Redesigning a minibinder against a head decoration protein

The target was a head decoration protein from an Acidimicrobiia bacterium, and the binder was a helical miniprotein of 80 residues. All structures and binding effects described here were computed, not measured.

Target sequence: MGQQIEISSVVTLDSIALFETDRSITGQDGIGYDAAPEDSTTPPADLAVRLFDAVPGLERVYVASNQVTAKRATDWDEDSLATAKSVISGLFVHYVAN

Starting design: MSFLEILEEFLEELDEMLSTSSVIPKDLLDEINWLKEEVKKVREEAKNASEDKKEKIKKKIKAIRPFMRFFIELAAKYNQ

Structure prediction before any mutation:
């Protein structure tokens, strides 16, 4: 559970990106965030806080199972994708260090 | 199938999810609506595409498919 998440694929459609990971981040139900949540005690909320902090222009994050969709105000580019990948990949590393 | 026919099928499927979605959570409905808006933009681009834009449209259609699969599978869990 503390291993780095691997991102198996990334697909972009203009301002929307879909990241597929090797691990489930939520149970069956998905959850969406229009802003960084105040309570970040769950993995999807923690992910949302980190993404909103790190990715410029992020407007929404939706997390379901092993997939993350994210919408920006502008189109995704290499830099913003790399930032999002780094955030997602590092999510569970901090839980192990704790 | 032409780009326009494929895009119309995507829109019809998205509309079906939205019309039968009385039990689907709002967060998922919002995501489906956002995808629908993006597919509509691609449809408009395809209607007026010059030859050099056709490869871009093809790539966008390829990108839409994984989003469609993701949302269809999620929505199906609520159509019990």
């Amino acid at each position: 559970m503390g291993q780095q998440i691997e991102i198996s694929s990334v697909v972009t459609l203009d301002s929307i990106a879909l990241f597929e990971t090797d691990r489930s981040i939520t149970g069956q139900d998905g959850i969406g965030y229009d802003a960084a949540p105040e309570d970040s005690t769950t993995p999807p909320a923690d992910l949302a806080v980190r993404l909103f902090d790190a990715v410029p222009g992020l407007e929404r994050v939706y997390v379901a199972s092993n997939q993350v969709t994210a919408k920006r105000a502008t189109d995704w580019d290499e830099d913003s994708l790399a930032t999002a990948k780094s955030v997602i990949s590092g999510l569970f590393v901090h839980y192990v260090a704790n | 199938m032409s780009f326009l026919e494929i895009l119309e099928e995507f829109l019809e499927e998205l509309d079906e999810m939205l019309s039968t979605s009385s039990v689907i959570p709002k967060d998922l409905l919002d995501e489906i609506n956002w995808l629908k808006e993006e597919v509509k933009k691609v449809r408009e681009e395809a209607k007026n595409a010059s030859e050099d834009k056709k490869e871009k449209i093809k790539k966008k259609i390829k990108a839409i498919r994984p989003f469609m699969r993701f949302f269809i599978e999620l929505a199906a869990k609520y159509n019990q």

The binder laid its second and third helices against the target's strands and loops. On helix 2, D27, L28, E31 and W34 gathered around the target's R60 and Y62, while E38 and E45 lay near the similarly charged target D14. On helix 3, K60 paired with that same D14, and I64, P66, F67, F70 and L74 covered a surface that included the target's V11, L13, L18 and A64. Binder Y78 reached target D29.

Each round made replacements in the parent sequence, meaning the best design up to that point. Replacement positions always refer to the binder.

1. The first replacement was F to Y at position 67, where the phenylalanine rested against target V11, L13, I16, A17 and L18. Judged against the parent sequence, the variant's predicted hold was far looser. The tyrosine touched target I16, L18 and T69 but left V11 and L13, and binder P66 and F70 also lost nonpolar contacts. The added hydroxyl probably suited this greasy patch poorly.

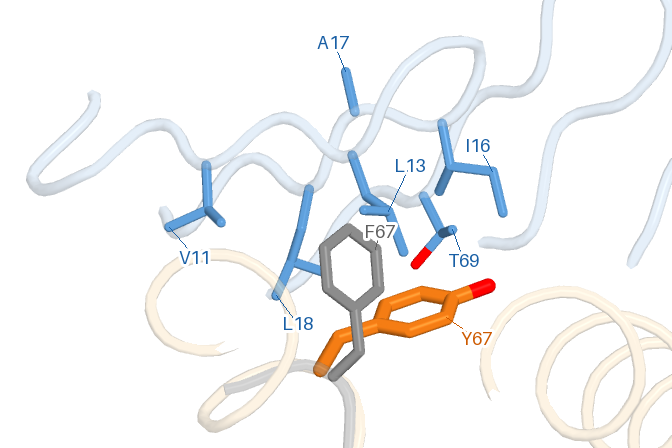
F to Y at position 67, with the old side chain gray, the new one orange, and target residues including V11, L13 and L18 blue. In every panel, a dashed line is a polar contact in that particular model; the text follows the consensus of the predictions, so the two can differ.

2. This round combined E to Q at position 38, K to Y at position 60 and F to Y at position 67. All three old residues touched target L13, and the first two lay by D14. Predicted binding stayed about level, and the parent was kept. The binder took a different pose: its Q38 had no lasting contact, Y60 met target V11 and L13, and Y67 hydrogen-bonded to target R60. The new arrangement may explain why Y67 was tolerated here.

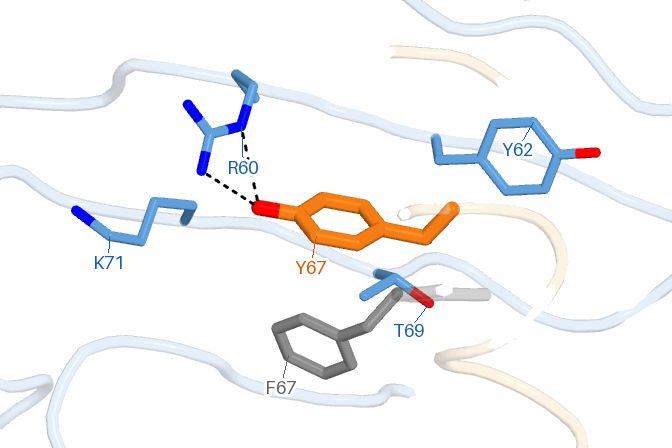
F to Y at position 67 near target R60, Y62 and T69, with the parent overlaid on the variant's pose.

3. Next came E to Y at position 31, V to L at position 42 and Y to L at position 78. The glutamate formed a salt bridge with target R60, the valine grazed L13, and the tyrosine hydrogen-bonded to D29. Together the replacements greatly reduced predicted affinity. The binder could not be placed reliably, so lost polar contacts were only a possible cause.

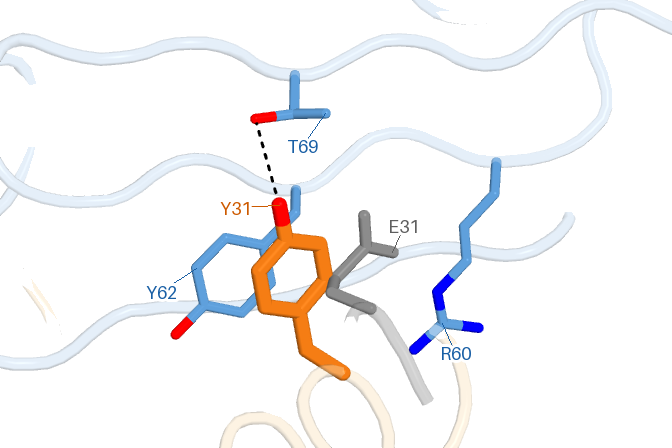
E to Y at position 31, beside target R60, Y62 and T69.

4. The replacement K to I at position 60 changed a lysine that lay against target L13 and formed a salt bridge with D14. If it were made, binding would probably be severely compromised. No dependable pose emerged. The positive charge may have been needed in this arrangement to offset the binder's E38 and E45 near the acidic target D14.

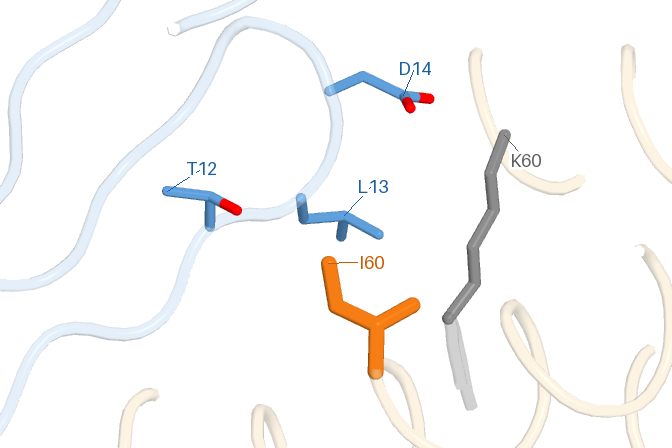
K to I at position 60, overlaid on the parent's pose near target T12, L13 and D14.

5. This round tried F to T at position 67, whose ring spanned the target patch around V11, L13 and L18. Compared with the parent sequence, the modelled grip was much looser. The variant had no trustworthy pose, but threonine was plausibly too small and polar to cover the patch.

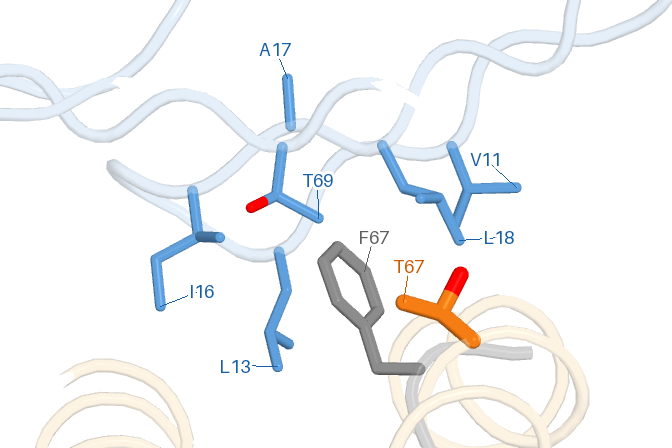
F to T at position 67, overlaid on the parent's pose near target V11, L13 and L18.

6. The replacement A to L at position 63 enlarged a residue that only brushed target V11, T12 and L13. Predicted binding went down. The leucine did settle against target V11, so the contacts alone did not explain the decline.

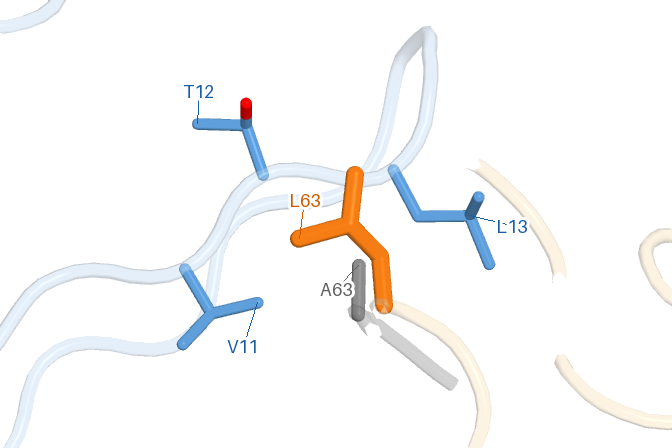
A to L at position 63, beside target V11, T12 and L13.

7. Three replacements came together: F to V at position 70, F to Y at position 71 and E to N at position 73. Binder F70 touched target L18, Y62, A64, Q67 and T69, while binder F71 grazed target T69 and E73 had no steady partner. The set enhanced predicted affinity and became the parent sequence. The valine kept only target L18 and Q67, the other two positions gained no contacts, and binder E31 lost its hydrogen bond to target T69. A smaller residue at position 70 may have let the helix sit more comfortably, but no replacement was tested alone.

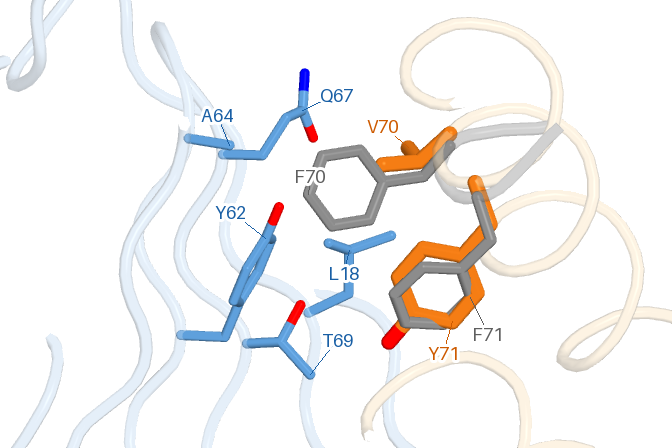
F to V at position 70 and F to Y at position 71, with target L18, Y62, Q67 and T69.

8. The next replacement was F to I at position 67, where the ring still touched target V11, L13, I16, A17 and L18. The prediction was that binding would be improved, and the change was carried forward. Isoleucine kept target V11, L13 and L18, and binder K60 now also leaned against target D14. Unlike threonine and tyrosine, isoleucine has no hydroxyl, and its compact, branched shape probably fitted better than a ring.

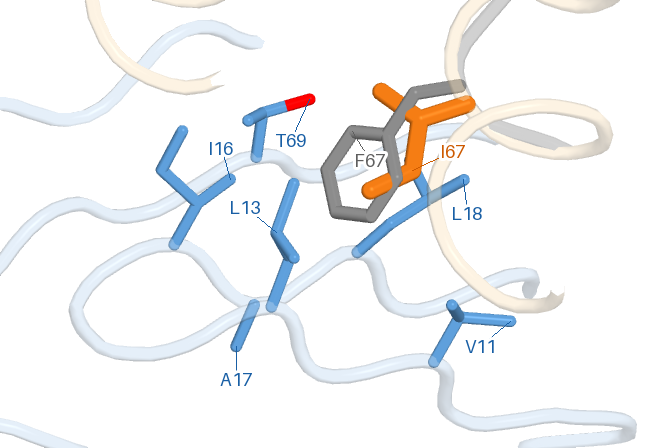
F to I at position 67, among target V11, L13, I16 and L18.

9. This round joined E to K at position 31, A to V at position 63 and I to L at position 64. The glutamate paired with target R60 and touched Y62, while the other two rested on target L13. Against the parent sequence, the computed hold was far looser. No reliable pose was found. Placing lysine opposite an arginine was a likely cause, although the other replacements could have contributed.

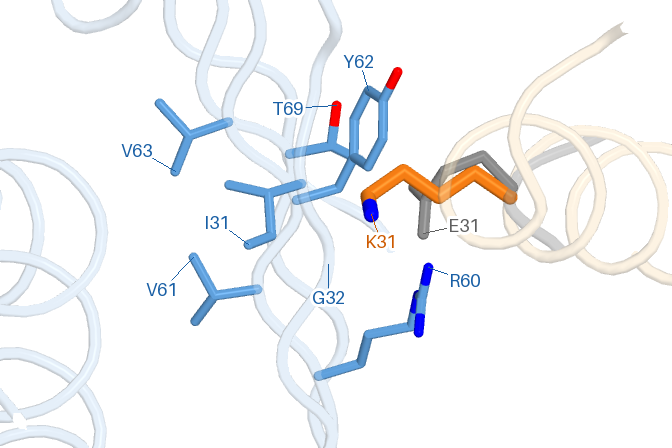
E to K at position 31, overlaid on the parent's pose near target R60, Y62 and T69.

10. The replacement Y to Q at position 78 changed the hydrogen-bond partner of target D29. Modelled binding fell. The glutamine bonded to the backbone of target Q28 instead, while binder D27 gained a salt bridge with target R60 and binder Y71 a hydrogen bond to target T69. These gains apparently did not make up for losing the tyrosine's contact and the packing of binder K60 against target D14.

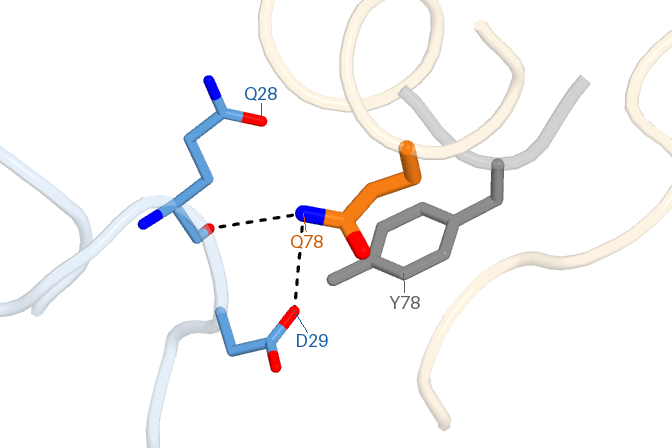
Y to Q at position 78, beside target Q28 and D29.

11. Next were L to R at position 28, E to D at position 38 and L to M at position 74. On the target, the first old residue touched Y62, the second L13, D14 and I16, and the third A64. The combination sharply reduced predicted affinity. The binder's placement was uncertain, and the effects could not be separated, though a new arginine near target R60 may have been repelled.

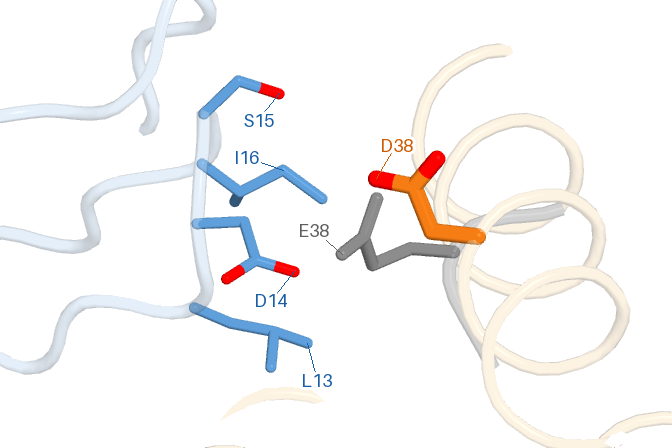
E to D at position 38, overlaid on the parent's pose near target L13, D14 and I16.

12. This round made D to G at position 27. The aspartate touched target I31, G32 and Y62, hydrogen-bonded to the G32 backbone, and used its own backbone to bond with target R60. With this replacement, binding would probably be badly compromised. Glycine only skimmed target Y62, and even the distant binder I67 lost target L13. The aspartate seemed to anchor helix 2, which flexible glycine may also have loosened.

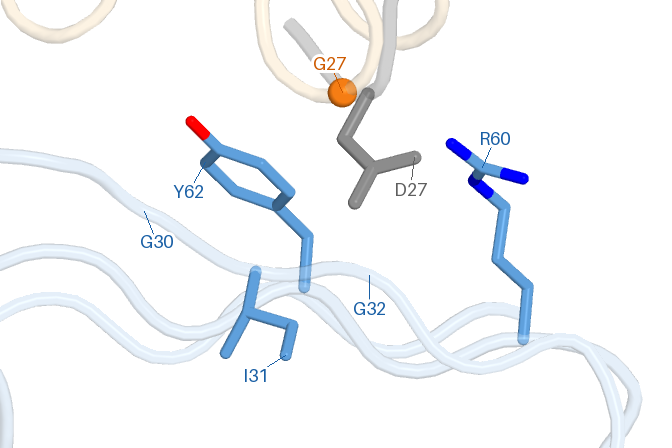
D to G at position 27, near target G32, R60 and Y62.

13. The replacement W to I at position 34 exchanged a large ring that lay against target R60 and K71. Judged against the parent sequence, the predicted hold was firmer, and this variant became the new parent. The isoleucine kept target K71 and met I16 in place of R60. A compact aliphatic side chain probably found a better partner in that nonpolar residue.

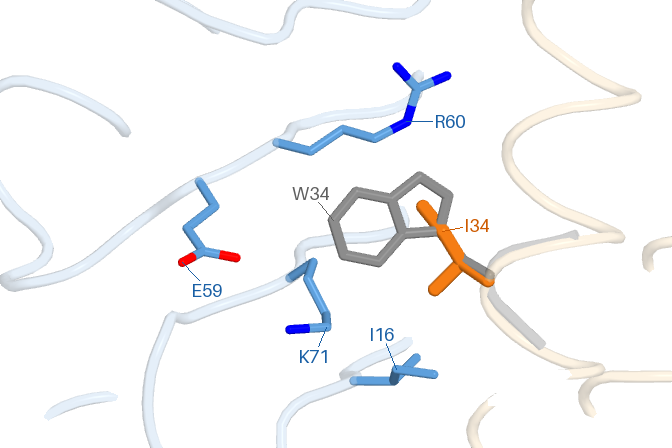
W to I at position 34, near target I16, R60 and K71.

14. This round tried I to F at position 67, where the isoleucine sat on target V11, L13 and L18. Computed binding went down. The ring lay against target L18, F19, E20 and Q67, away from V11 and L13. Binder E38 gained hydrogen bonds to target S15, but binder L28 and K60 lost their packing on target Y62 and L13, respectively. This again suggested that isoleucine fitted the patch better.

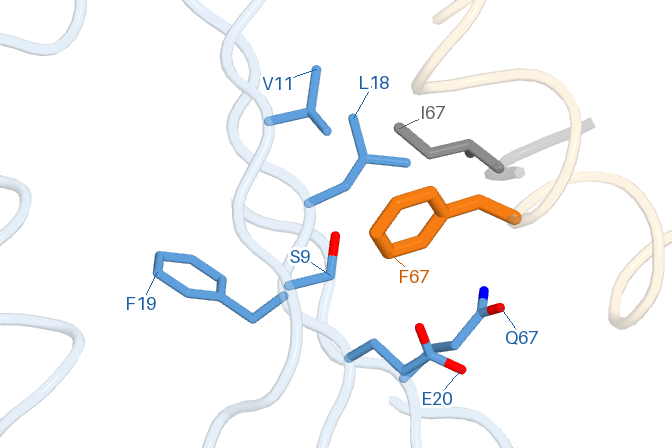
I to F at position 67 near target L18, F19, E20 and Q67, with the parent overlaid on the variant's pose.

15. The replacement I to V at position 57 shortened a helix 3 residue with no lasting target contact. It was roughly neutral for predicted affinity and was not kept. The valine also stayed clear of the target, which probably explained the indifference.

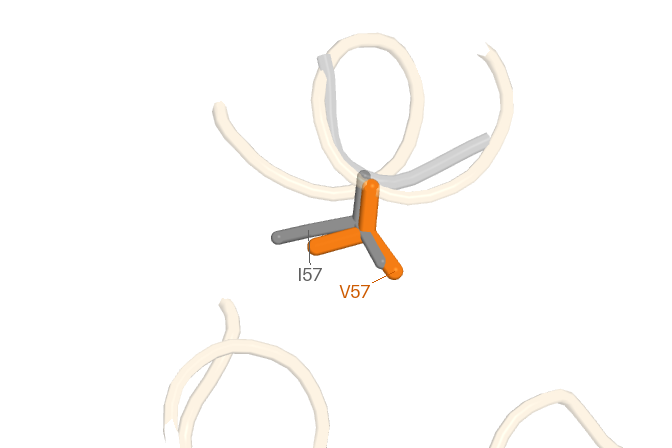
I to V at position 57, with no target residue close enough to draw.

16. Next came F to I at position 10, on helix 1 and away from the target. If it were made, binding would probably be about the same, so the parent stood. The isoleucine made no steady contact either. Binder P66 lost target V11 and binder I67 lost target L13, apparently at little cost.

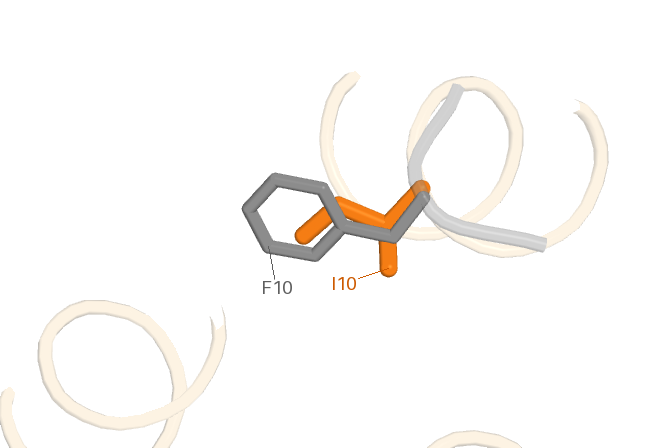
F to I at position 10, with no target residue near enough to show.

17. The replacement K to R at position 77 changed a lysine that hydrogen-bonded to the backbone of target Q28. The modelled hold was neither clearly firmer nor looser, and the parent was retained. The arginine bonded to target S65 instead, probably an even trade of polar contacts.

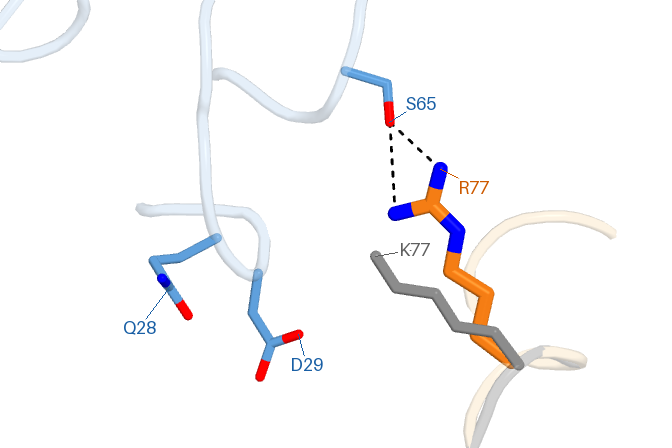
K to R at position 77, near target Q28, D29 and S65.

18. This round combined E to P at position 31, I to F at position 67 and K to R at position 77. On the target, the glutamate engaged R60 and Y62, the isoleucine V11, L13 and L18, and the lysine Q28. Predicted binding dropped steeply. The pose shifted, with the proline on target Y62 and T69, the ring reaching F19 and E20, and the arginine pairing with D29. The salt bridge to target R60 vanished, as did binder D27's hydrogen bonds. Proline may have distorted helix 2, adding to the cost already seen for phenylalanine alone.

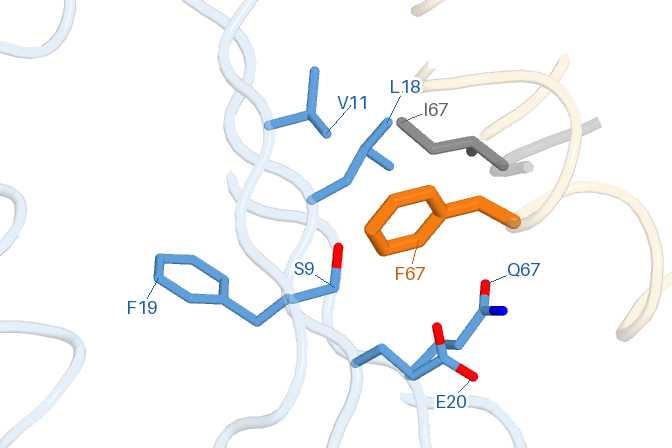
I to F at position 67 near target V11, L18, F19 and Q67, with the parent overlaid on the variant's pose.

The best design was the one from round 13. It carried W to I at position 34, F to I at position 67, F to V at position 70, F to Y at position 71 and E to N at position 73. It was predicted to bind far better than the starting design, and its interface was modelled with confidence.

Final design: MSFLEILEEFLEELDEMLSTSSVIPKDLLDEINILKEEVKKVREEAKNASEDKKEKIKKKIKAIRPIMRVYINLAAKYNQ

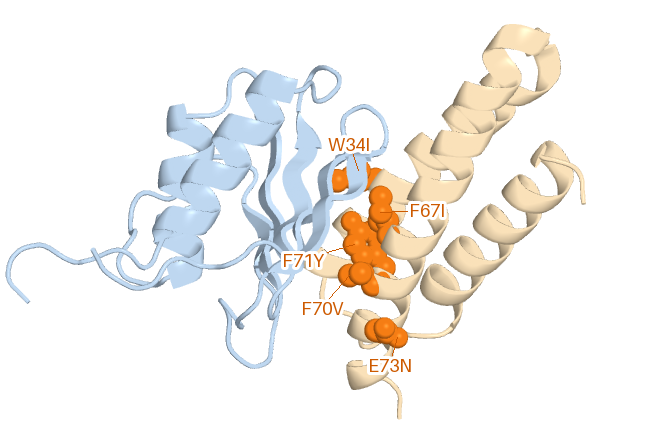
The final complex, with the target pale blue, the binder pale orange and the side chains that differ from the start as orange spheres.

Overall, the predictions favored compact, branched, nonpolar side chains against the target's strands: isoleucine at binder position 67 for target V11, L13 and L18, and isoleucine at position 34 for target I16 and K71. Valine at position 70 fitted that theme, though it was tested only as part of a set.

Around this core, the predictions favored keeping polar anchors: binder D27 at the target's G32 backbone, binder K60 at target D14, binder Y78 at target D29 and, on the evidence of combined replacements only, binder E31 at target R60. They disfavored tyrosine, threonine or a return to phenylalanine at position 67, leucine at position 63 and glycine at position 27. The preferred binder kept its polar partners and covered the nonpolar surface with side chains that fitted, even where larger ones touched more of the target.